The target was Cupin, with this sequence: MKIKVLNPFQDGNPLWLGLDRPEEQMVRKVFQTITPDTVGSEHMMAGLTIFEPGEASSVHNHPGSEEFDFVIKGSGEVICDGERQSFKQNDFMFIPDGVPHQHVNTGDEPLWLIWLYTPQGQLPKD

The minibinder started from this sequence: DEEKKFEILPKIMILGLDIAQEVAKKEKDKEAGEEIIEKYKEVAKKAKSEKMTVEDLKEILKEAEEKLKELKAQ

Co-folded model of the target and the binder:
Amino acid sequence: MKIKVLNPFQDGNPLWLGLDRPEEQMVRKVFQTITPDTVGSEHMMAGLTIFEPGEASSVHNHPGSEEFDFVIKGSGEVICDGERQSFKQNDFMFIPDGVPHQHVNTGDEPLWLIWLYTPQGQLPKD
Amino acid sequence: DEEKKFEILPKIMILGLDIAQEVAKKEKDKEAGEEIIEKYKEVAKKAKSEKMTVEDLKEILKEAEEKLKELKAQ
């Protein structure tokens, strides 16, 4: 197995989460980049999500997995159990196993968020 | 060169997803949006190979910008 260097826009799998239900608000652009299909990963998945101002993820969790996030640019809030924490460029986020959470772009610029969770699983359907 | 391709490609892919969303919404058809996404995935694949030039990518970007503008004007 060889080291692989991937670019999310070149090598990632692009999608809108929620596009299969267009009558509901589509909330973010996703580029799945490190997956079993792209690199043969056995323990993690990772990618880039872009939130335009006002966009948000659904409330979701990753049962059995921990999540790490990194803010490339922009800012926003992460919401858990009704509590909000702000984040900004260069911040790290840790989301414990199974904790329901939601990311929101509360700013006026695009938010570029790298996410990783391990062990690997499936993206939320919305 | 290759560096310039990676400056242009993110813009193309972001616009491609915007176009897909507009098409899916206007046609009330998720598959129409998914076909647009597949079209842009092929652009990204070709950009990785030597088959597509910086000039080709600039033209694709221009076409994507015009397409989104047309969709939003409807």

Nothing here was measured in an experiment; structures and binding effects alike are computational predictions.

We begin with P10->T and D18->E on the binder's first helix, and A47->G on its second. P10 had rested on target F9, D18 had formed a salt bridge with target K29, and A47 had grazed target Q10. Together, the changes were predicted to destabilize the complex. No reliable pose emerged, so contacts could not explain the loss, and the starting design stayed.

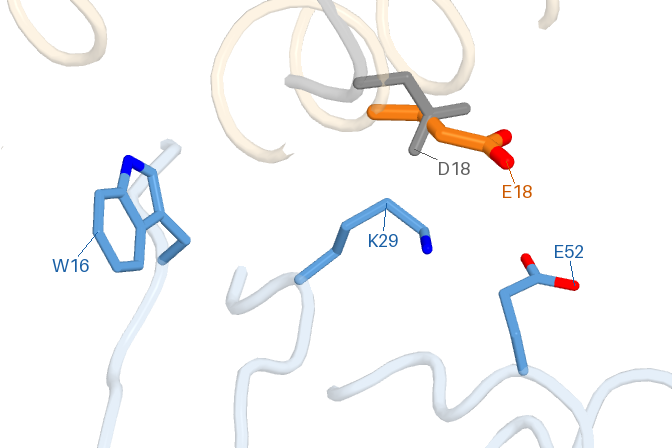
D18->E near target W16, K29 and E52, with the old side chain gray, the new one orange and target residues blue. These views use one predicted model apiece and draw its polar contacts as dashes; the discussion ignores those that don't recur across predictions.

The next variant paired L17->K with D18->E. Binder L17, beside that salt bridge, had nestled among target P14, L15, W16, K29 and F31. This variant was predicted to bind far less tightly than the start. Its placement was uncertain, but a positive charge would plausibly sit badly in a mostly hydrophobic site bordered by a lysine. The glutamate may have contributed too.

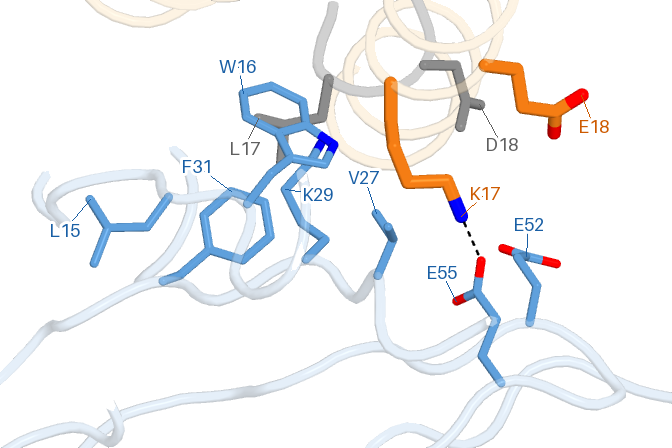
L17->K and D18->E among target L15, W16, K29 and F31.

Then came F6->A and K41->S, one on each helix. F6 had lain against target N7 and Q10, while K41 had hydrogen-bonded to target N13 and touched P14. In predicted binding, the variant was about level with the start, and it was not kept. Alanine made no lasting contact, and serine only brushed target P14. New contacts, from binder A24 to target L19 and binder K25 to target P22, may have compensated.

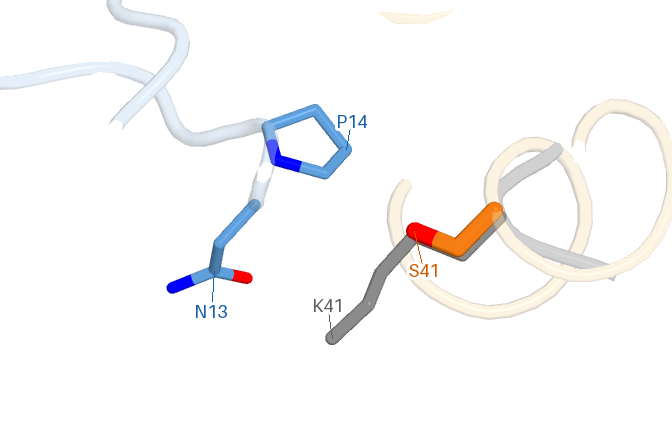
K41->S beside target N13 and P14.

Now consider M13->I with A24->I, both on the first helix. M13 had spanned target F9, P14 and F31, whereas A24 had scarcely reached target L19. The modelled interface bound worse. Without a dependable structure, this pair alone could not show which change was responsible.

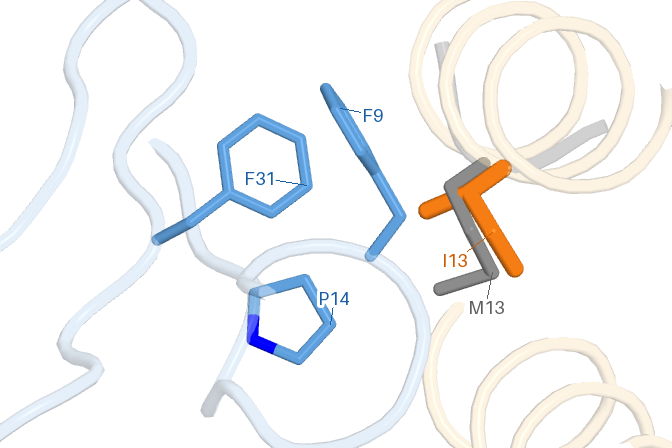
M13->I facing target F9, P14 and F31.

E34->Y altered a second-helix residue that had no regular contact with the target. With this change, predicted binding appeared essentially unaffected, and the start was retained. The tyrosine and binder K30 both met target L19, and binder I14 reached target F9. Added contacts evidently did not guarantee a better prediction.

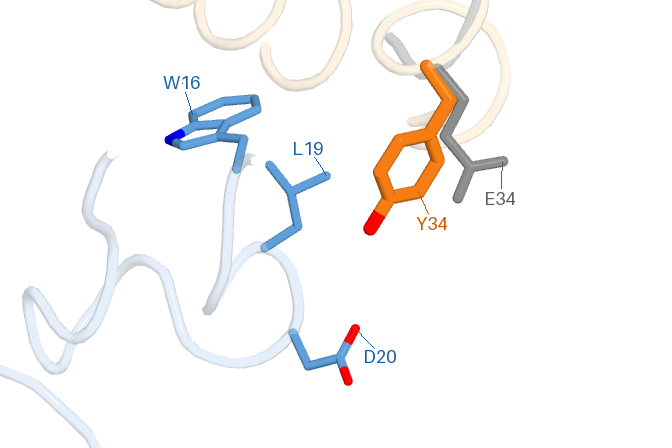
E34->Y near target W16, L19 and D20.

I14->Y replaced a first-helix residue that had leaned on target K29 and I50. The computed strength of binding shrank. The variant could not be placed with confidence, though one reading is that a long, polar-tipped aromatic side chain did not fit where compact isoleucine had.

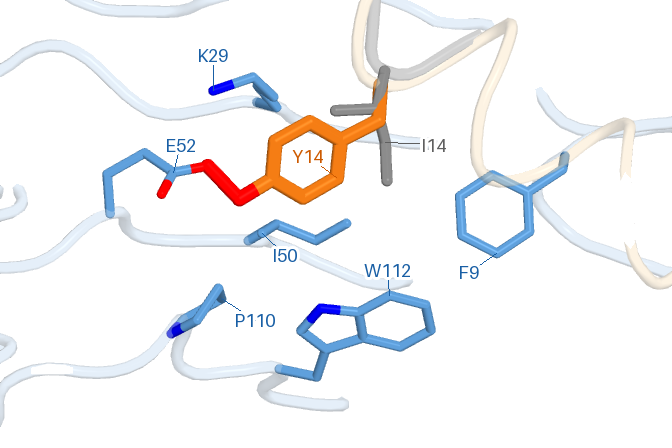
I14->Y among target F9, K29, I50 and W112.

Another variant combined M13->I with A44->S and K48->F on the second helix. M13 had covered target F9, P14 and F31. A44 and K48 had both touched target Q10, and K48 had also formed a salt bridge with target D11. The combination destabilized the modelled complex. Isoleucine held only target F31, serine skimmed F9 and Q10, and phenylalanine kept Q10 without the salt bridge. Binder L17 also lost target P14, although binder I14 and A24 gained target F9 and L19, respectively. Thinner central packing and the missing charge pair were both plausible causes.

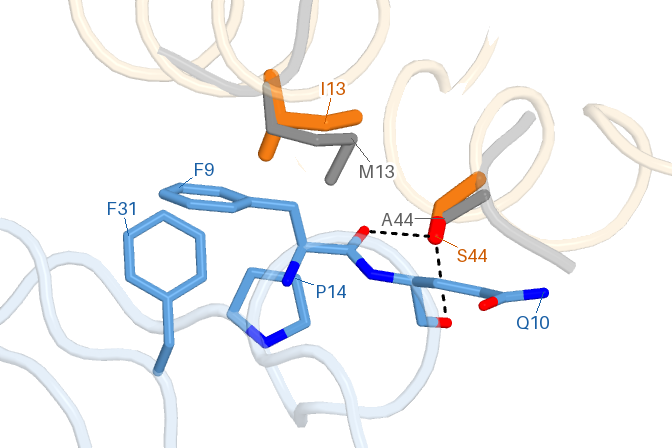
M13->I and A44->S with target F9, Q10, P14 and F31.

Next were P10->W, L17->M and G33->I. P10 had touched target F9, L17 had occupied the site around target W16 and F31, and G33, on the second helix, had no consistent partner. The variant was expected to bind less tightly than the start. Its pose was unresolved, leaving crowding by the larger side chains as only a guess.

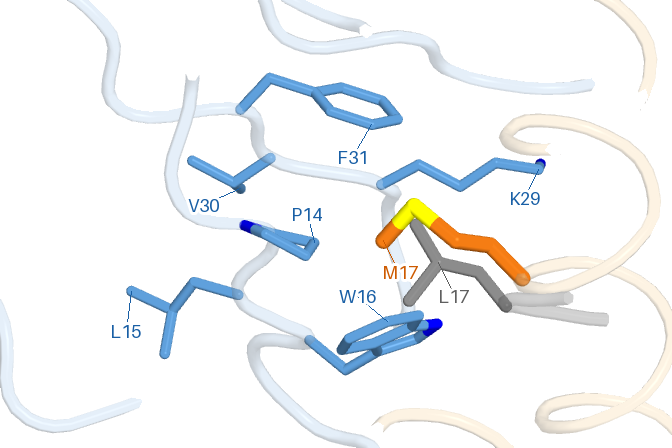
L17->M among target P14, L15, W16, K29 and F31.

F6->M, on its own, changed the first-helix residue lying against target N7 and Q10. This variant was a stronger predicted binder than the start and became the best design so far. Methionine kept both contacts, and binder I14 gained target F9. Perhaps a flexible chain suited these polar neighbors better than a rigid ring, letting the helix settle. M6 was carried forward.

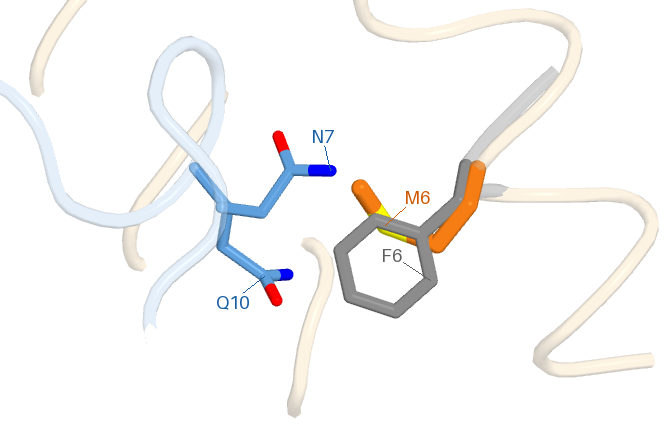
F6->M beside target N7 and Q10.

On that background came I37->Y and K41->Y, a turn apart on the second helix. Both old residues had pressed on target P14, and K41 had hydrogen-bonded to target N13. The interface was predicted to bind far worse. No trustworthy pose resulted, but two rings may have overfilled the space around P14. The lost lysine alone seemed a poor explanation, since the earlier variant with serine there had held level.

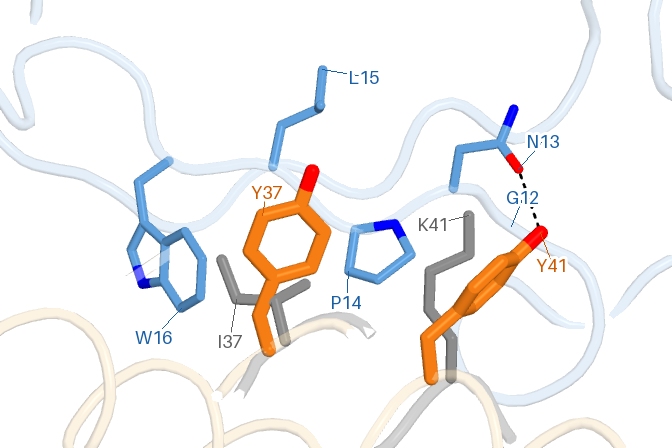
I37->Y and K41->Y along target G12, N13, P14, L15 and W16.

D18->W replaced the binder's salt-bridge partner for target K29. In its presence, computed binding appeared greatly diminished. Tryptophan lay against target K29 and E52 but could offer no charge pair. Binder Q21 shifted from target L19 to V27, and binder A44 lost target Q10. The likely lesson was that extra surface could not replace a small acid facing that lysine.

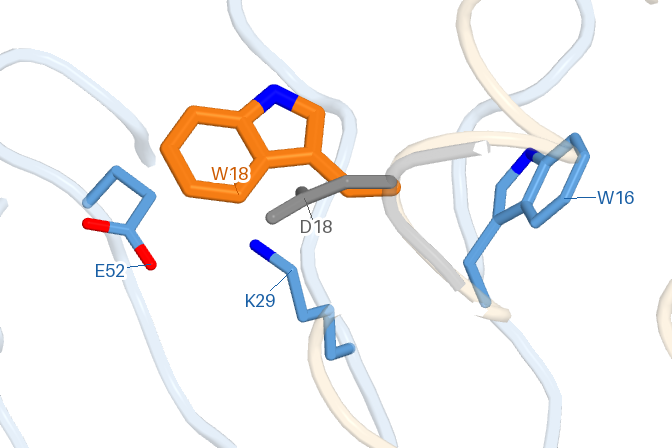
D18->W beside target W16, K29 and E52.

The same change, D18->W, then appeared with P10->M and I37->F. The old residues had engaged target K29, F9 and P14, respectively. Predicted binding strength shrank sharply, and no clear arrangement was found. The tryptophan might have sufficed for that loss, so little could be learned about its companions.

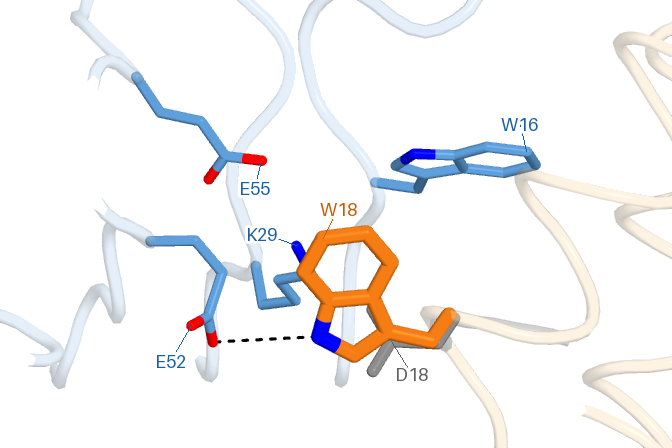
D18->W with target W16, K29, E52 and E55.

E2->L, M13->V and K25->E ran along the first helix. E2 had just brushed target Q10, K25 had no stable contact, and M13 had bridged target F9, P14 and F31. The set was predicted to destabilize the complex severely. The geometry remained uncertain, but valine may have been too short to span that patch, and the two charge changes could also have mattered.

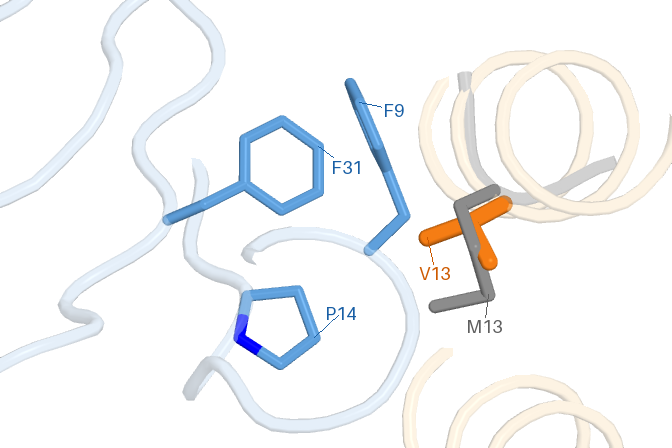
M13->V facing target F9, P14 and F31.

M13->I was then made alone, again replacing the residue that touched target F9, P14 and F31. The variant was predicted to bind less tightly than the best design so far. Isoleucine retained only F31, and binder L9 also lost target F9. This isolated change suggested that a side chain branching close to the backbone lacked the reach needed here.

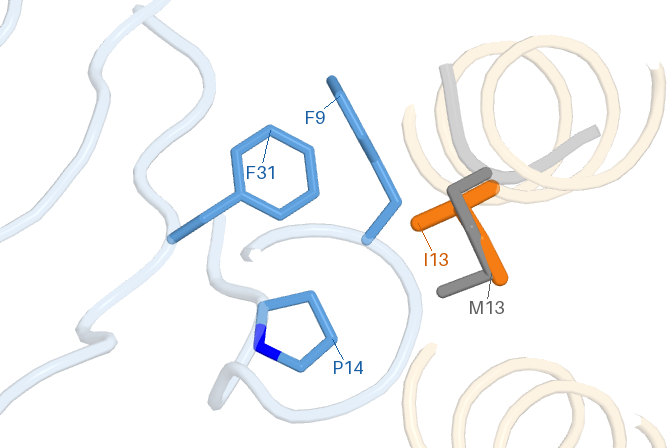
M13->I shown against target F9, P14 and F31.

Now take K25->R, A44->I and K48->H. K25 had lacked a steady partner, A44 and K48 had flanked target Q10, and K48 had paired with target D11. This was a much weaker predicted binder than the best design so far. With no credible pose, the possible causes, a lost salt bridge or branched bulk at position 44, could not be separated.

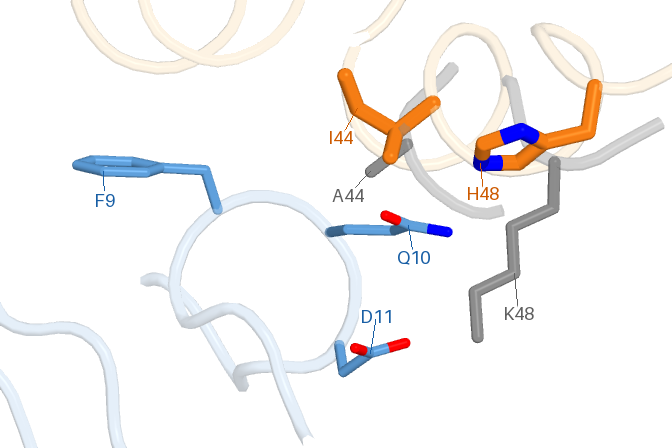
K48->H and A44->I near target F9, Q10 and D11.

M13->I, I14->P and D18->P fell in the middle of the first helix. M13 had contacted target F9, P14 and F31; I14, target F9, K29, I50 and W112; and D18, target K29. The computed interface bound far worse and had no well-defined pose. Proline cannot donate a backbone hydrogen bond, so adding two probably distorted the helix as well as removing useful side chains.

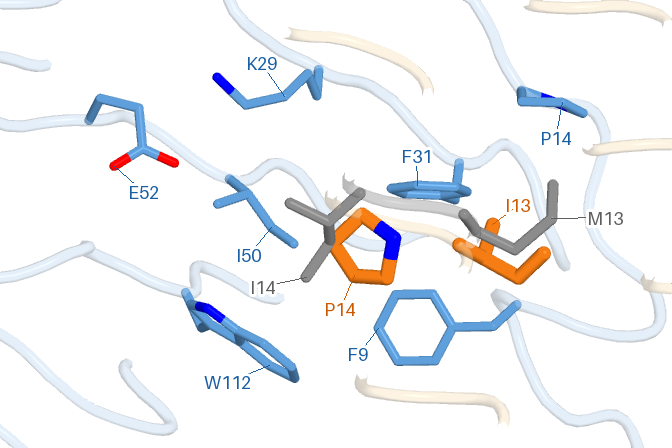
I14->P and M13->I among target F9, P14, K29, F31, I50 and W112.

Another variant brought together M13->Q, Q21->R and K46->E. M13 had sat on target F9, P14 and F31, and Q21, farther along the first helix, on target W16 and L19. K46, on the second, had no persistent contact. With these changes, predicted binding appeared enhanced, and all three joined the best design so far. Glutamine held target F9 and F31 but not P14, arginine kept W16 and L19, and glutamate remained unengaged. Binder L9 lost target F9. Unbranched glutamine may have preserved reach that isoleucine lacked, but these contacts did not explain the gain, and no single change could take the credit.

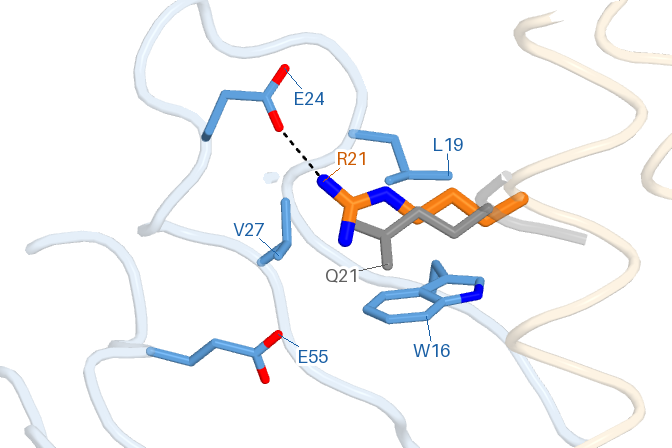
Q21->R near target W16, L19, E24, V27 and E55.

From there came A44->Q and K45->S on the second helix. A44 had touched target Q10, while K45 had no sustained contact. The predicted strength of binding grew, and both changes were kept. Glutamine packed against target F9 and Q10 and hydrogen-bonded to the backbone of F9 and G12, while serine found no regular partner. Binder L9 regained target F9, and binder R21 gained a hydrogen bond to the backbone of target E24. The new hydrogen bonds were a likely reason, although neither change was tested alone.

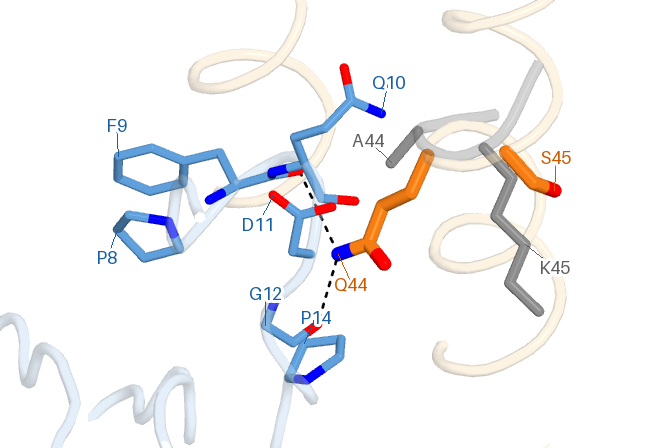
A44->Q and K45->S near target F9, Q10, D11 and G12.

That variant was the best overall, carrying F6->M, M13->Q, Q21->R, A44->Q, K45->S and K46->E. Its interface was confidently modelled, and it was predicted to bind far better than the start.

Its sequence was: DEEKKMEILPKIQILGLDIAREVAKKEKDKEAGEEIIEKYKEVQSEAKSEKMTVEDLKEILKEAEEKLKELKAQ

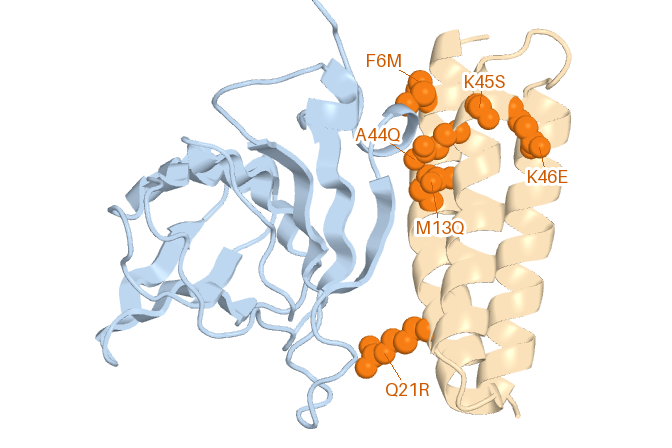
The whole final complex, with the target pale blue, the binder pale orange and side chains that differ from the start as orange spheres.

So what did this target want from a binder? The predictions favored an intact first helix with an aliphatic center: binder L17 against target P14, L15, W16, K29 and F31, and binder I14 against target F9, K29, I50 and W112. Binder L9 and P10 also covered target F9, and a small acid, D18, paired with target K29. The favored designs had flexible methionine at position 6, an unbranched chain at 13 long enough to reach target F9 and F31, and a long polar chain at 21 over target W16 and L19.

On the second helix, the predictions favored a design with compact I37 on target P14 and polar side chains around it: binder K30 and K48 pairing with target D20 and D11, binder K41 bonding to target N13, and binder Q44 bonding to the target's backbone. None of those roles was tested singly.

The clearest things to avoid were isoleucine at binder position 13, tyrosine at 14 and tryptophan at 18, each disfavored alone. With less certainty, because they came in combinations, the predictions also argued against a positive charge at 17, paired aromatics at 37 and 41, giving up the salt bridge at 48, and new prolines in the middle of the first helix.